# Side-chain edits to a minibinder against a catalase-related peroxidase

The surface covered by the binder, on a catalase-related peroxidase from Pseudomonadota, consisted of largely hydrophobic helical faces bordered by more polar loops. The binder was a 66-residue, four-helix miniprotein. All structures and binding outcomes described here were computed, not measured.

Target sequence: MLNKVALATSLAIMSTPNLAQEQRSPAQNLDTFEKLFGVTEGKRRNHTKGFCFEGEFKPTDSTVNQLSNSPIFSGTSKVYGRVSHKGGKANPADNQPGHYGLAFQITTADNQIHMMSMNTEHFFPTSTVADFMAFLAAQAEGPEATKAFVKDHPEIQEYKKYHSALSSELHPYEGATYNSINTFYLVNDQGKKTPVRWSFVPSGEHGIVKTPQADFFLDNMQANIKNGGVSWDMVLTLANQDDDILNPHIKWSDDNQKITVARLTVNKAVAESEGICANMNFDPMAISQGFAPSEDPMLAARSAVYAVGLGRRLSEQ

Starting binder sequence: MTKVEQYRKKLAEAFKSPEYQATMAFMENATDEEEAAFYEGGGLEILLDQLYDIQHETGVTQWDVV

Predicted complex (target, then binder):
């Protein structure tokens, strides 16, 4: 995407209006955004279909302690979490392919808190919102505009290459792989930082075992819990020396070192109305010692979106 | 109409929505800080909600048409 200053300069040259030179504060920017989109009474912007689960997080490879002194890698911890569809509809149909989220809070035996939030996307397709909007605009215009845009945007070419290798078949929540997307540091006792990304990979097939219909994912997970169990392995991908760790649209090589370090096991899944997860905020910046966020600006933006969306939903009820 | 054609048509209709129009206008003059405020205000999630709804309805993603 072109530099925003360059874009603003181009618009000023092409128009006669006085652009405000005064920099808007973060609070003024939020107020301006709210006026642009409004607050629709009784409607929830990030109100997505999902349900609650509880279970355990257990380290499975003590070598991770050489990289991280986090208490989540020292013993078995309690988990409360949520699986969900992405999208704005309150009740998207489970029997259609979609994008999913996995989020949970780890509470260690000594009551330390660590939160994780992952998506079925492996990395973010663009580094700026403006580039993302331009990409969608080219798609809406037609196949020739789409082809021209993609030719000029290597990061989209990389995302397409990766994405086209993924299965398009229907998966239940428990059968999907969920990714951190952004880079974090693991931090050891000497303060050495190791840049990583991670995935939660199903420990088994965890397939469709109920008759597919609009609302069957809760029943499906409950059946899989009873019939062999539901769990994900936490797989770290370590950065190589030359990897770009600050840009979430840059996928690392499949040859990067991977270490399976923990297992998330689901012991119980319940409707959202029966669980506590609907009122939980799963902030990816709420991490324990032994983890540190990278300088990736999209990581801070993800945290802010989760917090603002939850606060607005709760205040509008 | 093919599913891909339905996707493009629905996406073009989304660009006529007040949300997409307001975002386009906002981004034309946005500083880096204003774009970050758009993230913090939930604007990206609102746009993605429309995109994901189109994908769910048509069975077509932005990657199928690239």
């Amino acid at each position: 995407m072109l530099n925003k200053v360059a874009l603003a300069t181009s618009l000023a040259i092409m128009s006669t209006p006085n652009l405000a030179q005064e920099q808007r504060s973060p609070a003024q920017n939020l107020d301006t955004f709210e006026k642009l989109f409004g607050v629709t009474e009784g409607k929830r912007r990030n109100h997505t279909k999902g349900f609650c689960f509880e279970g355990e997080f257990k380290p499975t490879d003590s070598t991770v302690n050489q990289l991280s002194n986090s208490p989540i890698f020292s013993g078995t911890s309690k988990v409360y979490g949520r699986v969900s569809h992405k999208g704005g509809k309150a009740n998207p149909a489970d029997n259609q392919p979609g994008h999913y989220g996995l989020a949970f809070q780890i509470t260690t035996a000594d009551n330390q808190i660590h939160m994780m939030s992952m998506n079925t996307e492996h990395f973010f397709p663009t580094s700026t919102v403006a580039d993302f909007m331009a990409f969608l605009a080219a798609q809406a215009e037609g196949p020739e505009a789409t082809k021209a845009f993609v030719k000029d945007h290597p990061e989209i070419q990389e995302y397409k290459k990766y994405h086209s290798a993924l299965s398009s078949e229907l998966h239940p929540y428990e059968g999907a792989t969920y990714n951190s997307i952004n880079t974090f540091y693991l931090v050891n006792d000497q303060g050495k930082k190791t840049p990583v990304r991670w995935s939660f990979v199903p420990s088994g097939e965890h397939g469709i075992v109920k008759t597919p219909q609009a609302d069957f994912f809760l029943d499906n997970m409950q059946a899989n819990i009873k019939n062999g169990g539901v769990s994900w392995d936490m797989v770290l991908t370590l950065a190589n020396q030359d990897d770009d760790i600050l840009n979430p649209h840059i996928k690392w090589s499949d040859d990067n070192q991977k270490i399976t370090v923990a297992r998330l096991t689901v012991n119980k899944a319940v409707a959202e109305s029966e669980g506590i997860c609907a009122n939980m905020n799963f902030d990816p910046m709420a991490i324990s010692q032994g983890f540190a966020p990278s300088e990736d600006p999209m990581l801070a933006a993800r945290s802010a979106v989760y917090a603002v969306g939850l606060g607005r939903r709760l205040s509008e009820q | 109409m093919t599913k891909v054609e339905q996707y493009r048509k629905k996406l073009a209709e989304a660009f006529k929505s007040p949300e997409y129009q307001a975002t386009m206008a906002f981004m034309e003059n946005a500083t880096d800080e204003e774009e970050a405020a758009f993230y913090e205000g939930g604007g990206l999630e609102i746009l993605l909600d429309q995109l994901y709804d189109i994908q769910h309805e048509t069975g077509v993603t932005q990657w199928d048409v690239v």

Each candidate was made by editing the incumbent, the best binder up to that point. Edited residues always belong to the binder, and the partners they touch to the target.

(1) Arg8Tyr+Gly41Ser changed helices 1 and 3. Arg8 had hydrogen-bonded to the target's Thr146 and Gln139 backbone and lain against Gly142 and Pro143, while Gly41 grazed Leu30 and Phe33. The pair was predicted to improve binding and was carried forward. Tyr8 rested on Gln139, Gly142 and Pro143, and Ser41 only brushed Phe33. A flat ring may suit that helix end, although neither edit was tested alone.

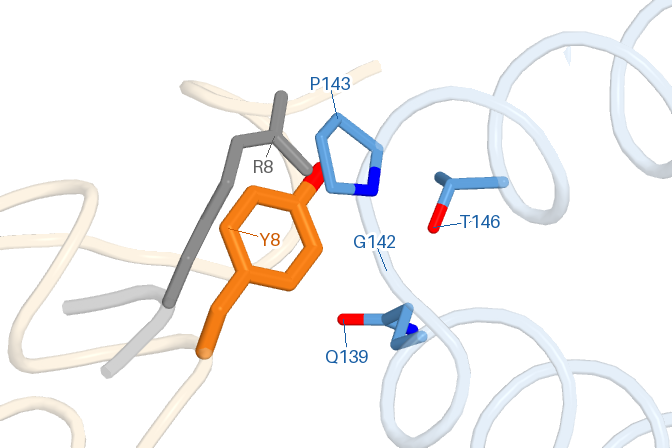
Arg8Tyr beside target Gln139, Gly142, Pro143 and Thr146, with the old side chain gray, the new one orange and target residues blue. Dashes in these pictures mark polar contacts in a single prediction; the text follows the consensus of the predictions, so the two can differ.

(2) Tyr20Val+Val65Thr replaced a helix 2 ring lying on target Met133 and Leu136, and a tail residue skimming Gln139 and Thr146. With these edits applied, binding was expected to weaken greatly. No reliable pose emerged. Valine was perhaps too short to cover the hydrophobic patch, but the tail edit may have contributed.

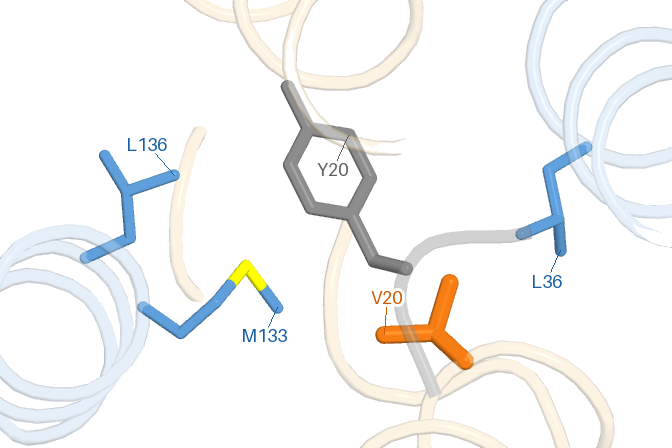
Tyr20Val with target Leu36, Met133 and Leu136.

(3) Leu11Glu altered a helix 1 residue resting against target Gln139. Following the edit, the modelled complex showed severely impaired binding, and the binder could not be placed with confidence. A carboxylate was probably costly to bury near the target's nonpolar Leu136 and Ala140.

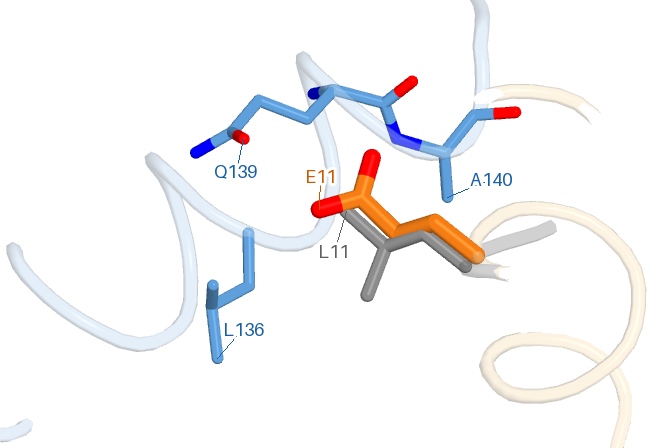
Leu11Glu laid onto the incumbent's pose, with target Leu136, Gln139 and Ala140.

(4) Tyr20Phe+Leu44Phe changed the ring on target Met133 and Leu136, and a helix 4 leucine touching Phe124. With both in place, the binder was predicted to outperform the incumbent, and succeeded it. Phe20 kept both partners, while Phe44 reached Phe132 and His249 as well as Phe124. Fuller packing of this aromatic cluster was a plausible cause, though inseparable from removal of the hydroxyl at binder position 20.

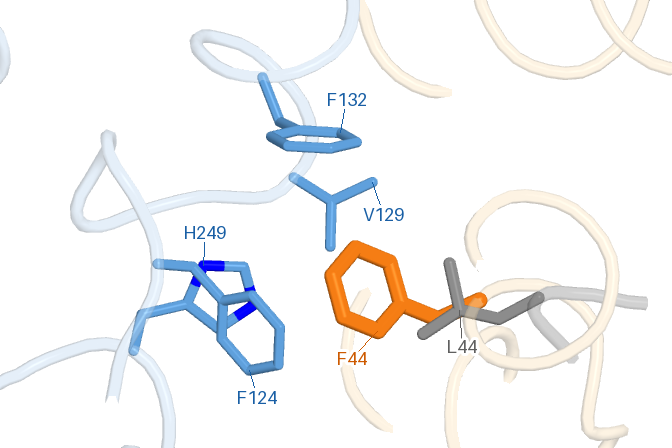
Leu44Phe with target Phe124, Val129, Phe132 and His249.

(5) Tyr39Trp enlarged a helix 3 residue that had contacted target Val129, Pro297 and Met298 and hydrogen-bonded to His249. The predicted effect was impaired binding. Trp39 retained only Val129 and Met298, and the binder shifted, suggesting that the indole could not reproduce the phenol's fit and hydrogen bond.

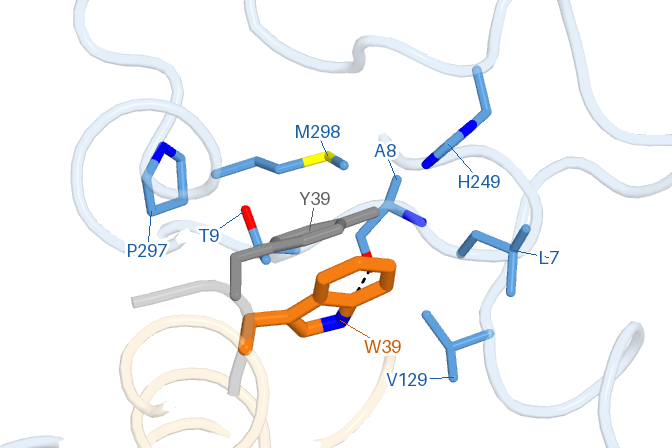
Tyr39Trp with target residues including Val129, His249, Pro297 and Met298.

(6) Ala12Leu+His56Tyr involved helices 1 and 4. Ala12 had touched target Ala140, while His56 lay along Pro92, Ala93 and Gln96, hydrogen-bonding to the backbone of the last two. Judged against the incumbent, the candidate's computed hold was looser. Leu12 gained no partner, and Tyr56 turned toward His85, Lys86 and His99, giving up histidine's side-chain bonds for new ones. The target loop may prefer the smaller ring, although leucine's bulk could also have mattered.

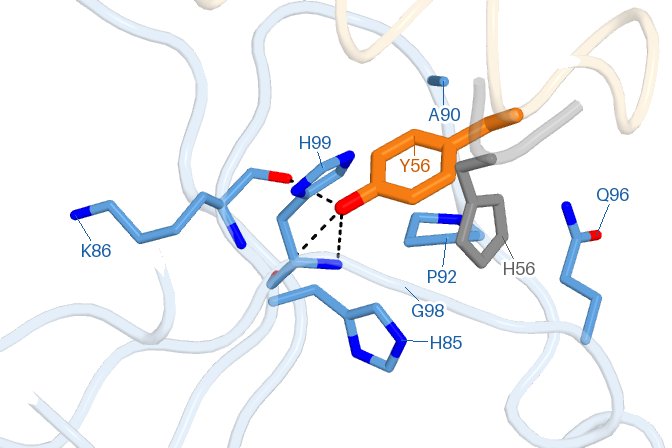
His56Tyr with target His85, Lys86, Ala90, Pro92, Gln96, Gly98 and His99.

(7) Glu45Asp shortened a helix 4 side chain lying against target Arg302. The edit was predicted to impair binding. Asp45 touched Val305 instead, so losing one methylene may have drawn the negative charge too far from the arginine.

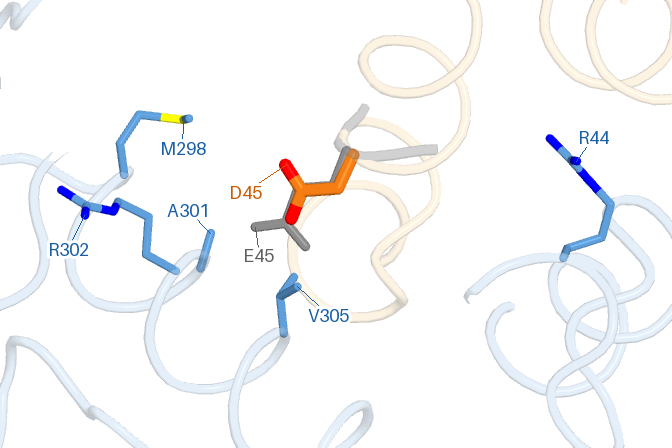
Glu45Asp with target Arg44, Met298, Ala301, Arg302 and Val305.

(8) Tyr39Ile+Glu40Trp replaced the tyrosine bonded to target His249 and its neighbour, which had only skirted Leu30, Pro297 and Ala301. Once both were applied, the association was expected to weaken. Trp40 settled on Met298 and Arg302 and bonded to the Met298 backbone, but Ile39 lost His249 and Pro297. The added contacts apparently did not make up for the tyrosine.

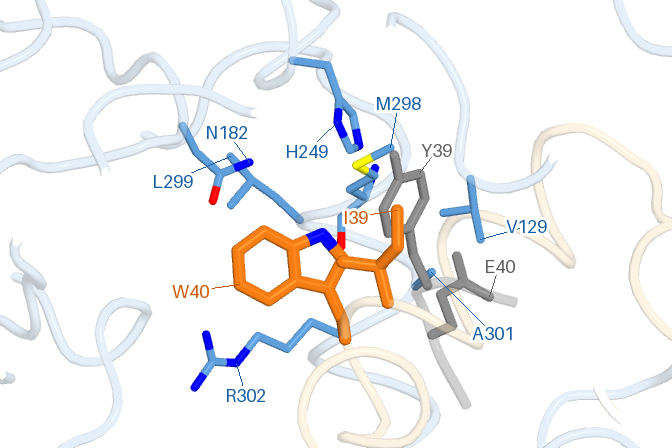
Tyr39Ile+Glu40Trp with target residues including Val129, His249, Met298 and Arg302.

(9) Tyr39Phe+Glu40Trp changed the same peripheral glutamate while removing only the hydroxyl of the tyrosine bonded to target His249. The resulting complex showed poorer predicted binding. Trp40 lay much as before, and Phe39 met Phe124, Val129 and Met298 but not His249 or Pro297. This pointed to a role for the hydroxyl, though a cost from Trp40 remained possible.

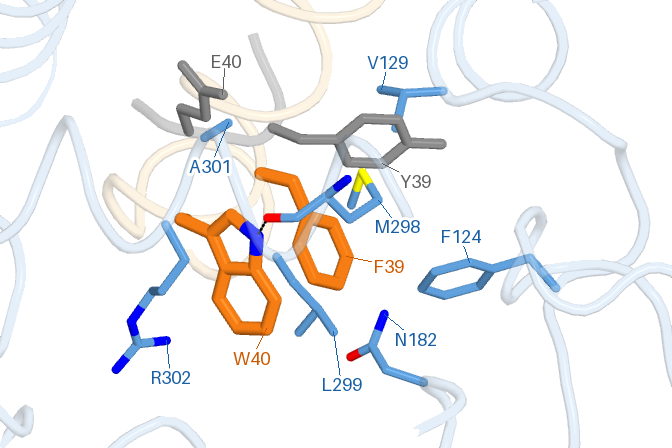
Tyr39Phe+Glu40Trp with target residues including Phe124, Val129, Met298 and Arg302.

(10) Asp49Tyr+Trp63Asn altered a helix 4 residue beside target Gly87 and a tail residue lying across Tyr159, Lys160 and His163. So edited, the binder was predicted to fall far below the incumbent, and its placement was uncertain. Losing the broad indole may have released the tail, or tyrosine may have crowded the target's glycine-rich loop.

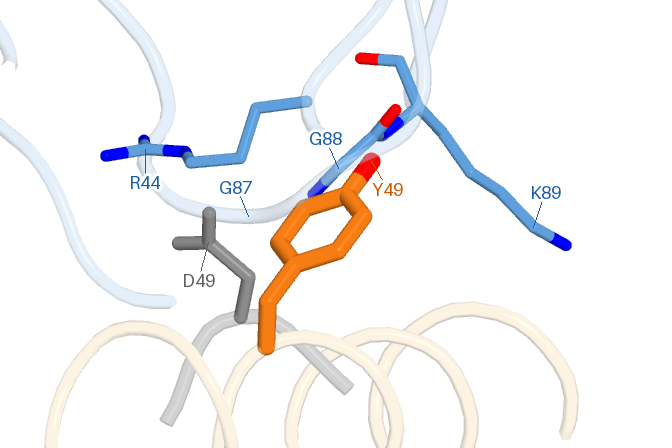
Asp49Tyr laid onto the incumbent's pose, with target Arg44, Gly87, Gly88 and Lys89.

(11) Tyr39Ala removed the phenol that had engaged target Val129, His249, Pro297 and Met298. The computed result was weaker binding. Ala39 reached only Met298 and the pose moved, consistent with a need for both the ring's packing and its hydrogen bond.

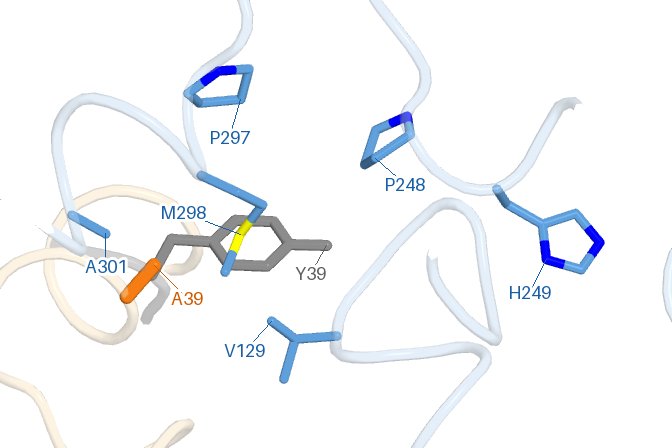
Tyr39Ala with target residues including Val129, His249, Pro297 and Met298.

(12) Ser41Glu+Phe44Leu changed a serine now resting on target Phe33 and the ring among Phe124, Phe132 and His249. Relative to the incumbent, the modelled grip was much looser. Glu41 touched Asn29 and Phe33, Leu44 touched Phe124 and Met298, and the binder shifted, losing the bond from its Glu35 to the target's Val129 backbone. Reduced aromatic packing, a charge beside Phe33, or both could have been responsible.

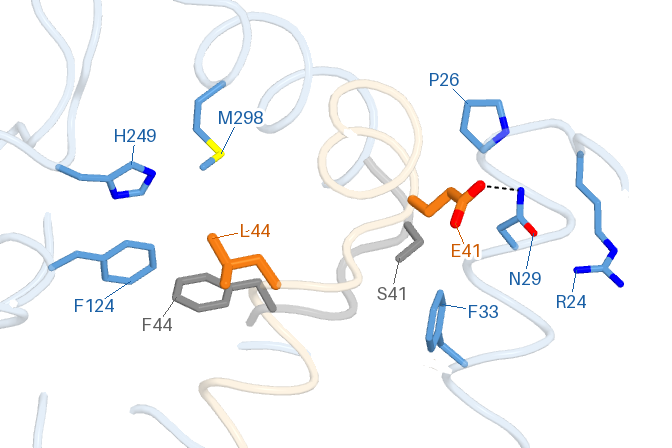
Ser41Glu+Phe44Leu with target residues including Asn29, Phe33, Phe124, His249 and Met298.

(13) Met27Gln+Leu51Gln placed amides in helix 2, where Met27 had contacted target Val129 and Ala130, and helix 4, where Leu51 just reached Phe132. The edits were predicted to impair binding severely and yielded no dependable pose. Polar groups probably suited this hydrophobic face poorly, although their separate effects were unknown.

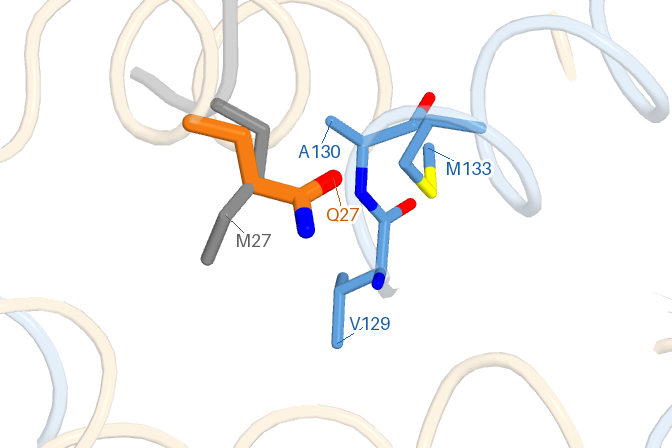
Met27Gln laid onto the incumbent's pose, with target Val129, Ala130 and Met133.

(14) Leu48Lys+Gln62Arg replaced a helix 4 leucine on target Phe124 and a tail glutamine in glancing contact with Phe135, Tyr159 and nearby residues. With these applied, binding was expected to weaken sharply. The complex could not be modelled confidently. Burying positive charge against aromatic surface, at either position, was a possible cause.

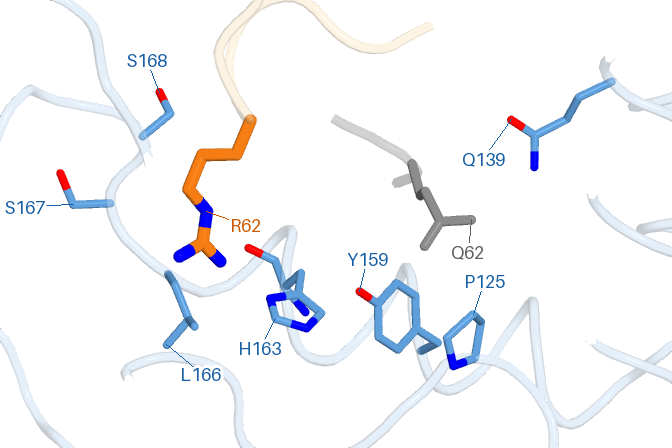
Gln62Arg laid onto the incumbent's pose, with target residues including Pro125, Gln139, Tyr159 and His163.

(15) Ala36Val+Leu51Tyr enlarged a helix 3 alanine against target Pro297 and the leucine at the edge of Phe132. After these edits, the complex showed much poorer predicted binding. Tyr51 met Phe132 and Leu136, but Val36 had no steady partner, and the binder's Phe20 lost Met133 while its Met27 lost Val129 and Ala130. Added bulk may have levered helix 2 off that surface.

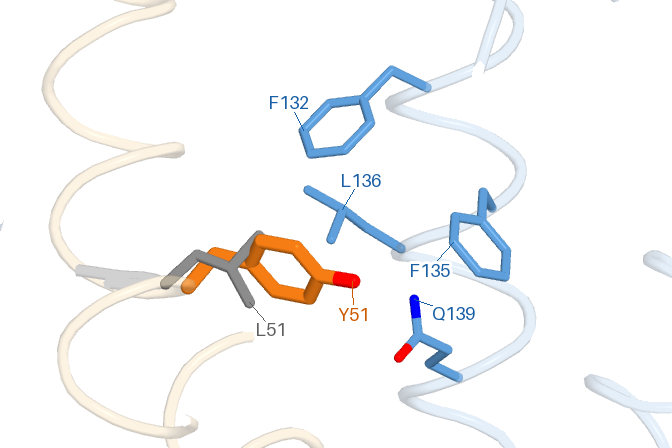
Leu51Tyr with target Phe132, Phe135, Leu136 and Gln139.

(16) Leu11Phe+Val65Arg changed the leucine then seated among target Leu136, Gln139 and Ala140, and the tail valine lightly touching Gln139 and Thr146. Carrying both, the binder was predicted to underperform the incumbent by a wide margin. No trustworthy pose was available to explain this, although either larger side chain might have crowded Gln139.

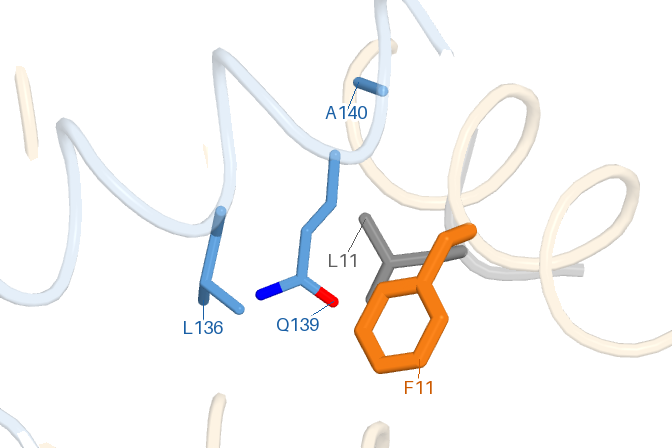
Leu11Phe laid onto the incumbent's pose, with target Leu136, Gln139 and Ala140.

(17) Phe26Val reduced a helix 2 side chain that had leaned on target Phe33. The predicted effect was a large improvement, and the edit was kept. Val26 contacted Asn29, Thr32 and Phe33, and its backbone hydrogen-bonded to Arg24. Elsewhere, binder Lys16 gained a salt bridge to Glu141, although Leu11 and Phe15 of the binder lost some packing. The smaller side chain probably let helix 2 settle closer to the target.

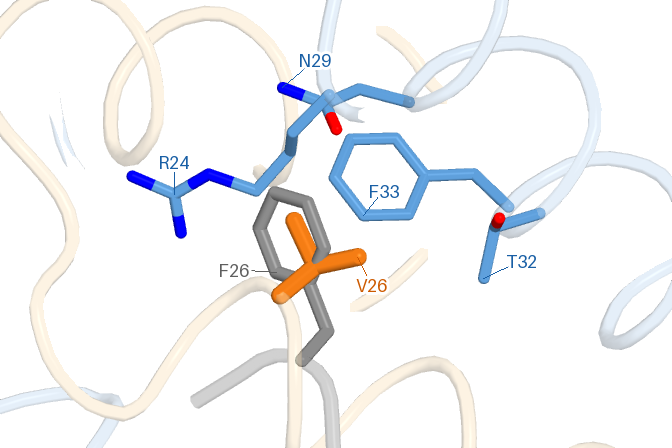
Phe26Val with target Arg24, Asn29, Thr32 and Phe33.

Candidate 17 was the best design overall. It carried Arg8Tyr+Tyr20Phe+Phe26Val+Gly41Ser+Leu44Phe and was predicted to bind far better than the starting design.

Final binder sequence: MTKVEQYYKKLAEAFKSPEFQATMAVMENATDEEEAAFYESGGFEILLDQLYDIQHETGVTQWDVV

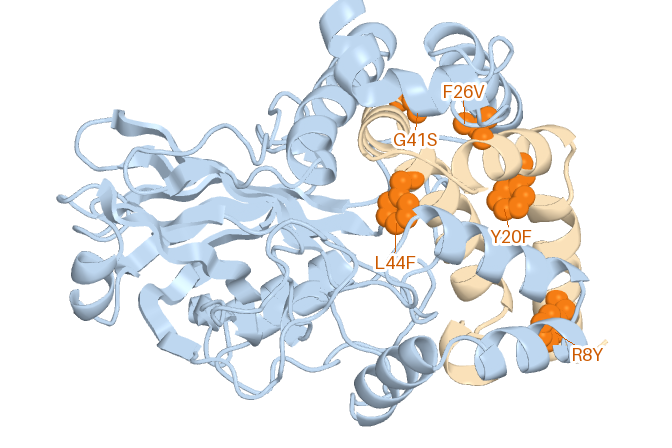
The final complex, with the target pale blue, the binder pale orange and side chains that differ from the start as orange spheres.

The predictions favored a closely fitted hydrophobic centre over the target's Phe124, Val129, Phe132, Met133 and Leu136. On the binder, this meant aromatic rings at positions 20 and 44 and aliphatic side chains at 27, 48 and 51, flanked by tyrosine at 8, although these preferences came from paired edits. Single edits gave firmer evidence for valine over phenylalanine at 26, leucine over glutamate at 11, glutamate over aspartate at 45, and tyrosine at 39, where no replacement kept the bond to target His249. At the rim, the preferred binder retained His56 for hydrogen bonds to the target's loop backbone and Trp63 for packing against its Tyr159, Lys160 and His163.

The predictions disfavored candidates that brought charges or amides onto the hydrophobic face, removed the rings at binder positions 20, 39, 44 or 63, or enlarged positions 36 and 51 together. Extra local contacts did not reliably help, and the fit of the helices as a whole appeared to matter more.